# Side-chain swaps in a minibinder against ribosomal protein eL27

The target is large ribosomal subunit protein eL27 from Candida albicans.

Target sequence: MAKFIKSGKVAIVVRGRYAGKKVVIVKPHDEGTKSHPFPHAIVAGIERAPLKVTKKMDAKKVTKRTKVKPFVKLVNYNHLMPTRYSLDVESFKSAVTSEALEEPSQREEAKKVVKKAFEEKHQAGKNKWFFQKLHF

Starting binder: GIREVSLEEFLKLLEKGRKKGFRIKIRALINTEPNPDGTHMVLLLARIKEKGKRPRKVYTVVELTKREAEDFLREIRRYAKLRVYYPDAD

Here is the predicted structure of the unmutated complex.
Amino acid sequence: MAKFIKSGKVAIVVRGRYAGKKVVIVKPHDEGTKSHPFPHAIVAGIERAPLKVTKKMDAKKVTKRTKVKPFVKLVNYNHLMPTRYSLDVESFKSAVTSEALEEPSQREEAKKVVKKAFEEKHQAGKNKWFFQKLHF
Amino acid sequence: GIREVSLEEFLKLLEKGRKKGFRIKIRALINTEPNPDGTHMVLLLARIKEKGKRPRKVYTVVELTKREAEDFLREIRRYAKLRVYYPDAD
């Protein structure tokens, strides 16, 4: 388990409000922390995936449809299904911390930083699998 | 939203759908790599469409041996449109 849960690894959440949603591991805590003494990770994920776009669409429509609704959360290792995919977290990892998740204004800032990073990656055509919705 | 159900509730929904003709779509997510105890985590995501009602989404997660998962998914395929994904390999 721990060898597959590393910073930058993409996983699927398997329990809770976000079950079935794709996340990237920002900070793994293989040994837990004092406040959460069990293996867990700070993750950033997609609550609402961007819509598909075509070459016919004008720039205004493309911008609207490529918006991403992110989330940040502490997740138990037992509630993560690792995937073969990875995503570079460098641009937002400093904003996504255990402390930020507990303070409302820091949490909102973390979400804004993650949203910007995800939208930039998506618009650049990176991490295509991560931004695809699991259809069912 | 998506609602968590127990495995027992999940199976009851499948049986009800079989009897009443509900459209049920299931996505099963299973990694090829086992947990340390030799089991595999199986995430079952289901969309249930009853005539005249809004679709419902439910999920359940179970830990099964490889053989149990194979047998279980084979049985599920009799009740619903099933697609299986292996996120660590696909």

Every structure and binding outcome here comes from prediction rather than measurement.

## Trial 1: L43F

True or false: L43F in the binder weakens its predicted binding.

Result: True, so the starting design stays. On strand 2, L43 rests against target V14. Phenylalanine also reaches target I12, A19 and G20, but binder L45, V61 and Y85 each lose a contact, suggesting that the ring disturbs the surrounding fit.

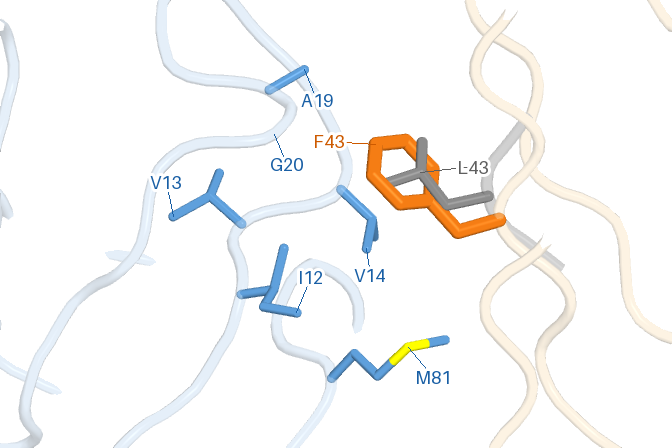
L43F near target I12, V14, A19 and G20, with the old side chain gray, the new one orange and target residues blue. The close-ups each come from a single predicted structure, whose polar contacts are dashed; the text counts only contacts that most of the models share.

## Trial 2: A46M

How does the A46M variant fare against the best design so far?

Result: It is predicted to fare worse and is dropped. Alanine and methionine at this strand 2 position both only graze target F136, so the contacts do not explain the decline.

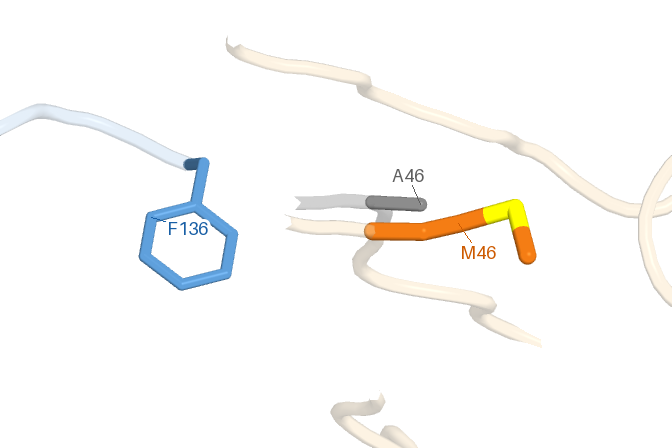
A46M with target F136.

## Trial 3: N35D

If the N35D variant were made, would it lose grip on the target?

Result: No, its expected grip stays about the same, and N35 is retained. This loop asparagine has no stable partner, whereas aspartate touches target M1. Lost contacts with target F4, M81 and F136 may offset the gains.

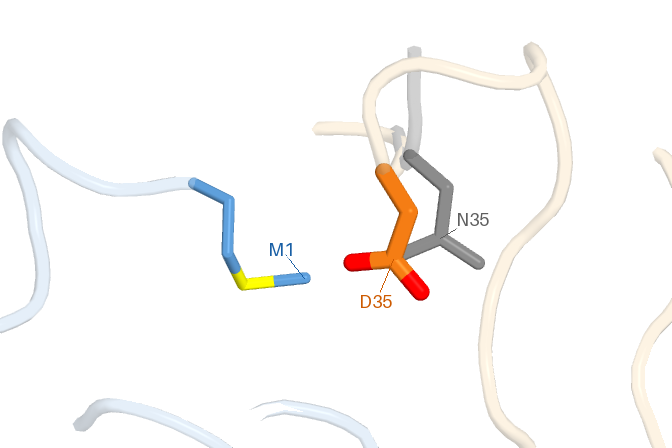
N35D with target M1.

## Trial 4: K12R and K25R

Do K12R and K25R together weaken the interaction?

Result: No, the modelled interaction is essentially unaffected, and neither swap is kept. Position 12, on helix 1, makes no lasting target contact either way. On strand 1, R25 newly meets target F136 and hydrogen-bonds to its backbone, without evident benefit.

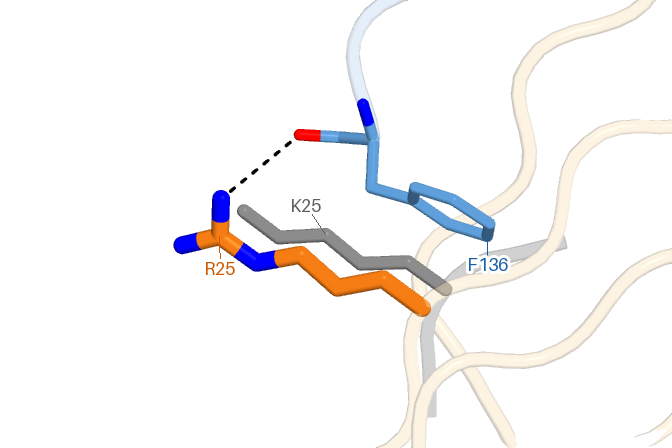
K25R with target F136.

## Trial 5: M41K

True or false: M41K makes the design a weaker binder.

Result: True, predicted binding weakens, so M41 stays. This strand 2 methionine lies against target V14 and M81. Lysine keeps both contacts and adds a hydrogen bond to the backbone of target N78, but placing a charge among nonpolar groups probably costs more than that bond returns.

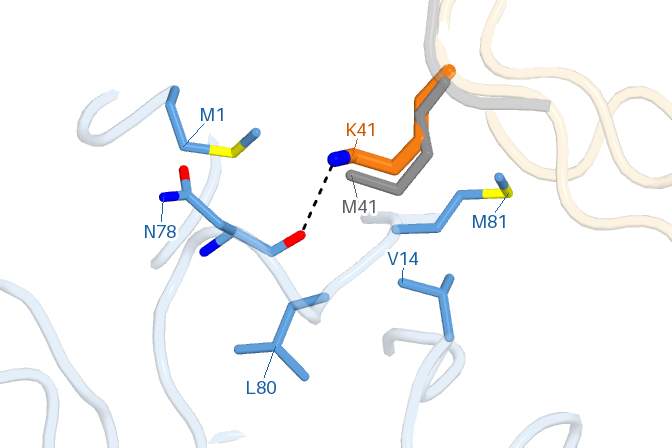
M41K with target V14, N78 and M81.

## Trial 6: M41V

How does M41V compare with the best design so far?

Result: It fares about equally in the prediction and is not adopted. Valine preserves the contacts with target V14 and M81, suggesting that nonpolar character matters more here than length.

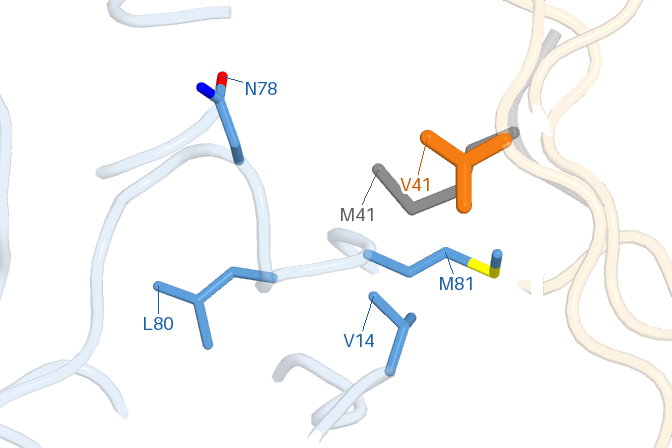
M41V with target V14 and M81.

## Trial 7: M41N and A89Y

Would a variant carrying M41N and A89Y lose grip?

Result: Yes, its predicted grip loosens greatly, and both swaps are dropped. Asparagine gives up the packing against target V14 and only brushes M81. Binder loop position 89 scarcely reaches target R84 before or after. Lost nonpolar packing is a plausible cause, though neither swap is tested alone.

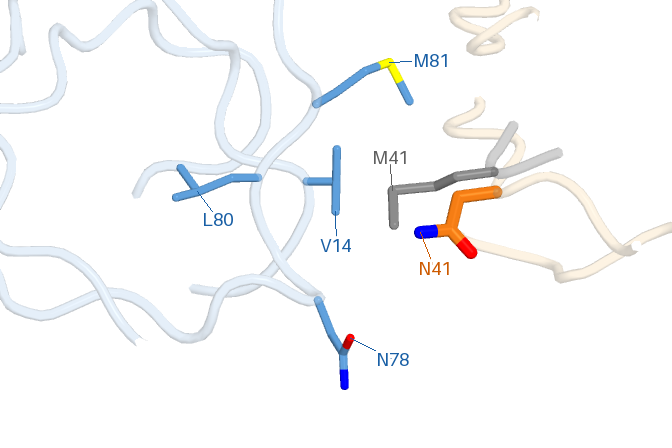
M41N with target V14, N78 and M81.

## Trial 8: D88I

Does D88I weaken the interaction with the target?

Result: No, the computed interaction hardly changes, and the swap is set aside. The loop aspartate only skims target P82, T83 and R84. Isoleucine settles against target F4 and P82, but the added nonpolar contact brings no clear gain.

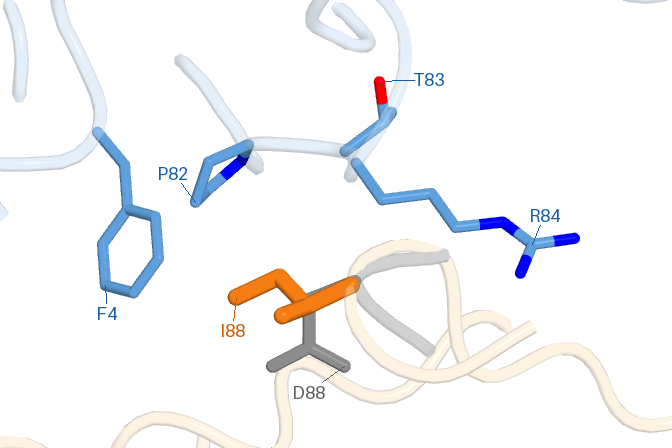
D88I with target F4, P82, T83 and R84.

## Trial 9: L43T and A46Y

True or false: L43T with A46Y weakens binding.

Result: True, predicted binding is far weaker, and the pair is rejected. Beforehand, L43 contacts target V14 and A46 grazes target F136. The variant cannot be placed reliably on the target, so its contacts are unknown and neither strand 2 swap can be singled out.

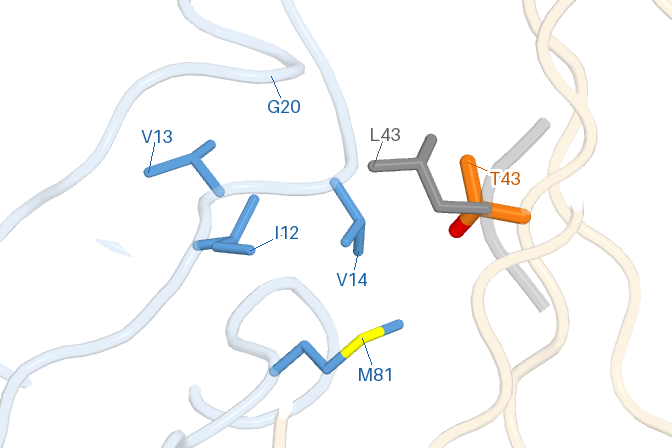
L43T with target I12, V14 and M81.

## Trial 10: E33I

How does E33I fare compared with the best design so far?

Result: It is predicted to fare better and is carried forward. Both side chains at this loop position touch target F4, but nonpolar isoleucine probably suits the aromatic ring better than charged glutamate does. Binder N31 also gains contact with target P82.

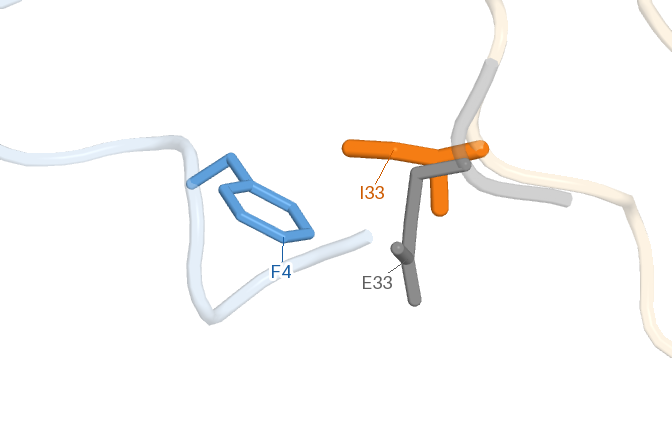
E33I with target F4.

## Trial 11: D88N

If D88N were added, would the binder lose grip?

Result: No, its expected grip tightens, and D88N joins E33I. Asparagine rests against target T83, which aspartate only skims. It has a similar shape without the charge, though charge removal alone seems insufficient, since isoleucine brings no gain in the starting design.

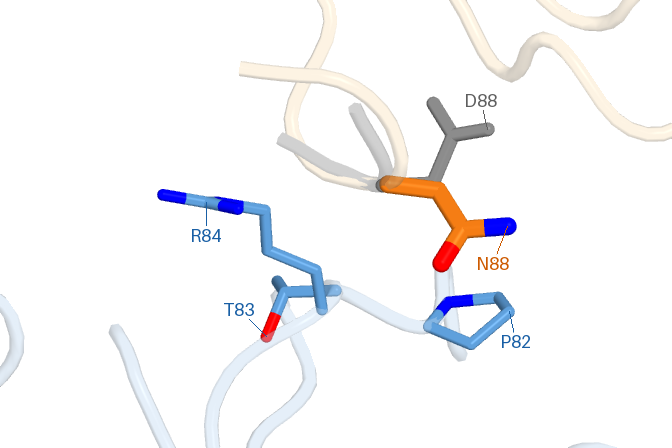
D88N with target P82, T83 and R84.

## Trial 12: L43M

Does L43M weaken the interaction?

Result: No, the modelled interaction is largely unchanged, and L43 stays. Methionine keeps leucine's contact with target V14 and adds A19, while binder R27 loses its hold on target L134 and H135. A flexible chain may fit here more easily than a rigid phenylalanine ring.

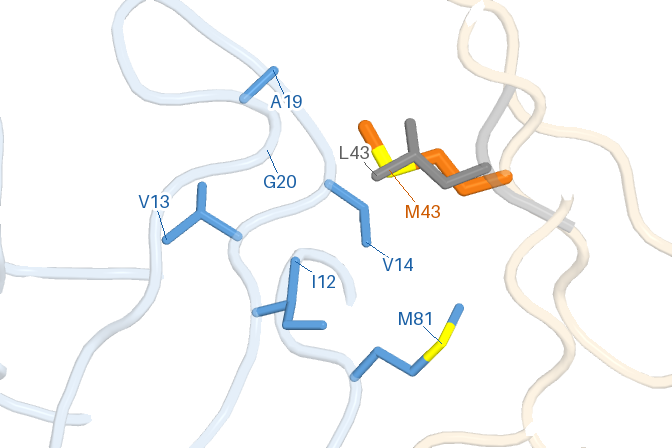
L43M with target V14 and A19.

## Trial 13: N88S

True or false: N88S makes the design a weaker binder.

Result: False; predicted binding barely shifts, and N88 remains. Serine makes only glancing contact with target T83, so asparagine's packing there appears dispensable. Being small, polar and uncharged may be what suits both to this loop.

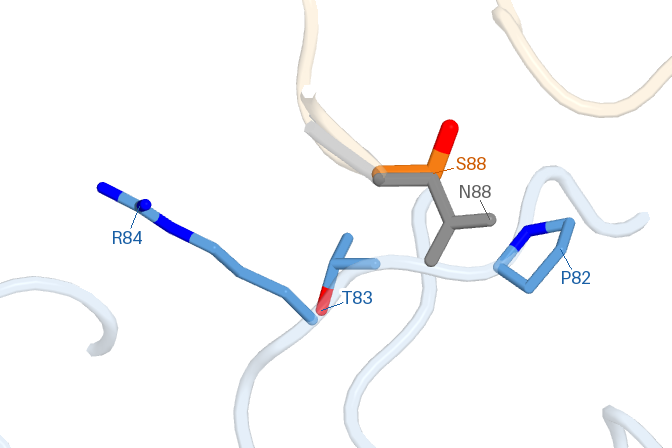
N88S with target P82, T83 and R84.

## Trial 14: R27L and R47K

Briefly, how does R27L with R47K compare with the best design so far?

Result: It fares slightly worse in the prediction, so both arginines stay. On strand 1, R27 now contacts target L134, H135 and F136 and hydrogen-bonds to the L134 backbone. Leucine loses that bond and the H135 contact, while binder position 47, on strand 2, still meets target F136. Those losses may matter, but the swaps are not separated.

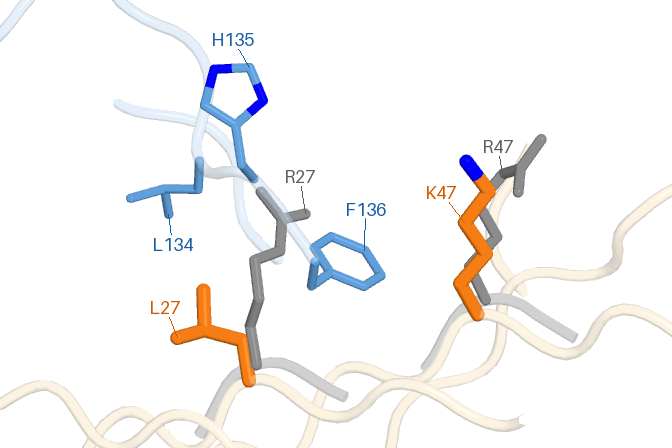
R27L and R47K with target L134, H135 and F136.

## Trial 15: Y85E

Would the Y85E variant lose grip on the target?

Result: No, its predicted grip is about the same, and the best design so far stands. On strand 4, Y85 hardly reaches target H135, whereas glutamate hydrogen-bonds to target W129. Possibly offsetting this, binder R27 loses its backbone bond and some packing, and binder K57 sits near the likewise positive target K133.

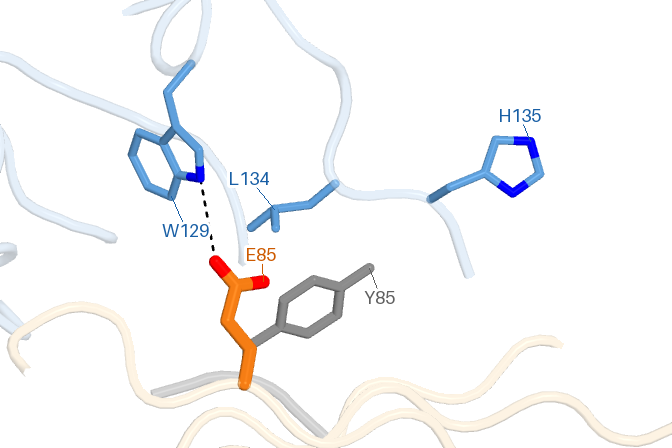
Y85E with target W129, L134 and H135.

## Trial 16: R27Y

Does R27Y weaken the interaction?

Result: Yes, it weakens the computed interaction and is not kept. Tyrosine lies against target L134 and F136 but, like leucine, gives up the backbone hydrogen bond and the contact with target H135, which may account for the decline in this setting.

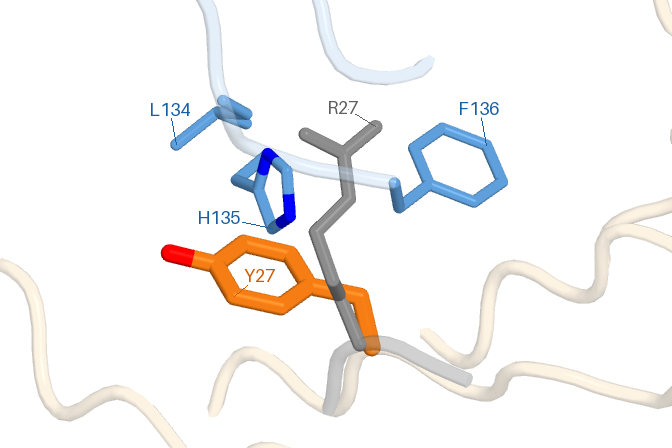
R27Y with target L134, H135 and F136.

## Trial 17: R27Y and Y85E

True or false: R27Y and Y85E together weaken binding.

Result: False, predicted binding becomes slightly stronger, and both are kept. Y27 again contacts target L134 and F136 without arginine's backbone bond, while E85 both hydrogen-bonds to and presses against target W129. Neither swap helps alone. Perhaps, because Y85E already costs R27 that bond, replacing the arginine sacrifices little.

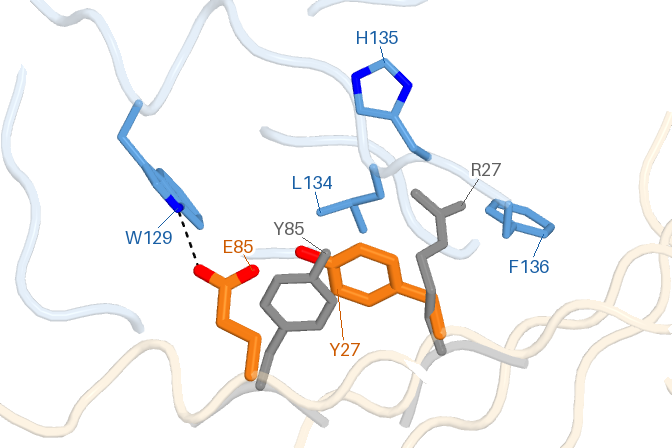
R27Y and Y85E with target W129, L134, H135 and F136.

## The design with R27Y, E33I, Y85E and D88N

The best design overall carries these four swaps. It is predicted to bind far better than the start, and its interface is modelled with confidence.

Final binder: GIREVSLEEFLKLLEKGRKKGFRIKIYALINTIPNPDGTHMVLLLARIKEKGKRPRKVYTVVELTKREAEDFLREIRRYAKLRVEYPNAD

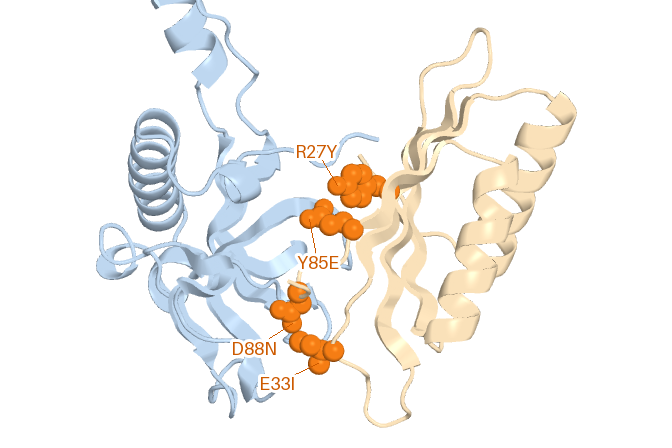
The final complex, with the target pale blue, the binder pale orange and the side chains from R27Y, E33I, Y85E and D88N as orange spheres.

## What this target wants from a binder

The predictions favor a nonpolar centre, with binder L29, M41 and L43 covering target I12, V14 and M81. Valine is tolerated at 41 and methionine at 43. Around this centre, binder E4 forms a salt bridge with target R15, while binder Y59 and P87 hydrogen-bond to the target backbone at G16 and R84, respectively. These three positions and L29 are never varied.

In the binder's loops, the predictions favor nonpolar isoleucine at 33, against target F4, and a small, neutral, polar residue at 88. Near the target's C-terminal end, they slightly favor binder Y27 and E85 as a pair, the ring meeting target L134 and F136 and the carboxylate bonding to target W129.

The predictions argue against lysine at 41, phenylalanine at 43, methionine at 46 and Y27 without E85, and most strongly against the pairs M41N with A89Y and L43T with A46Y.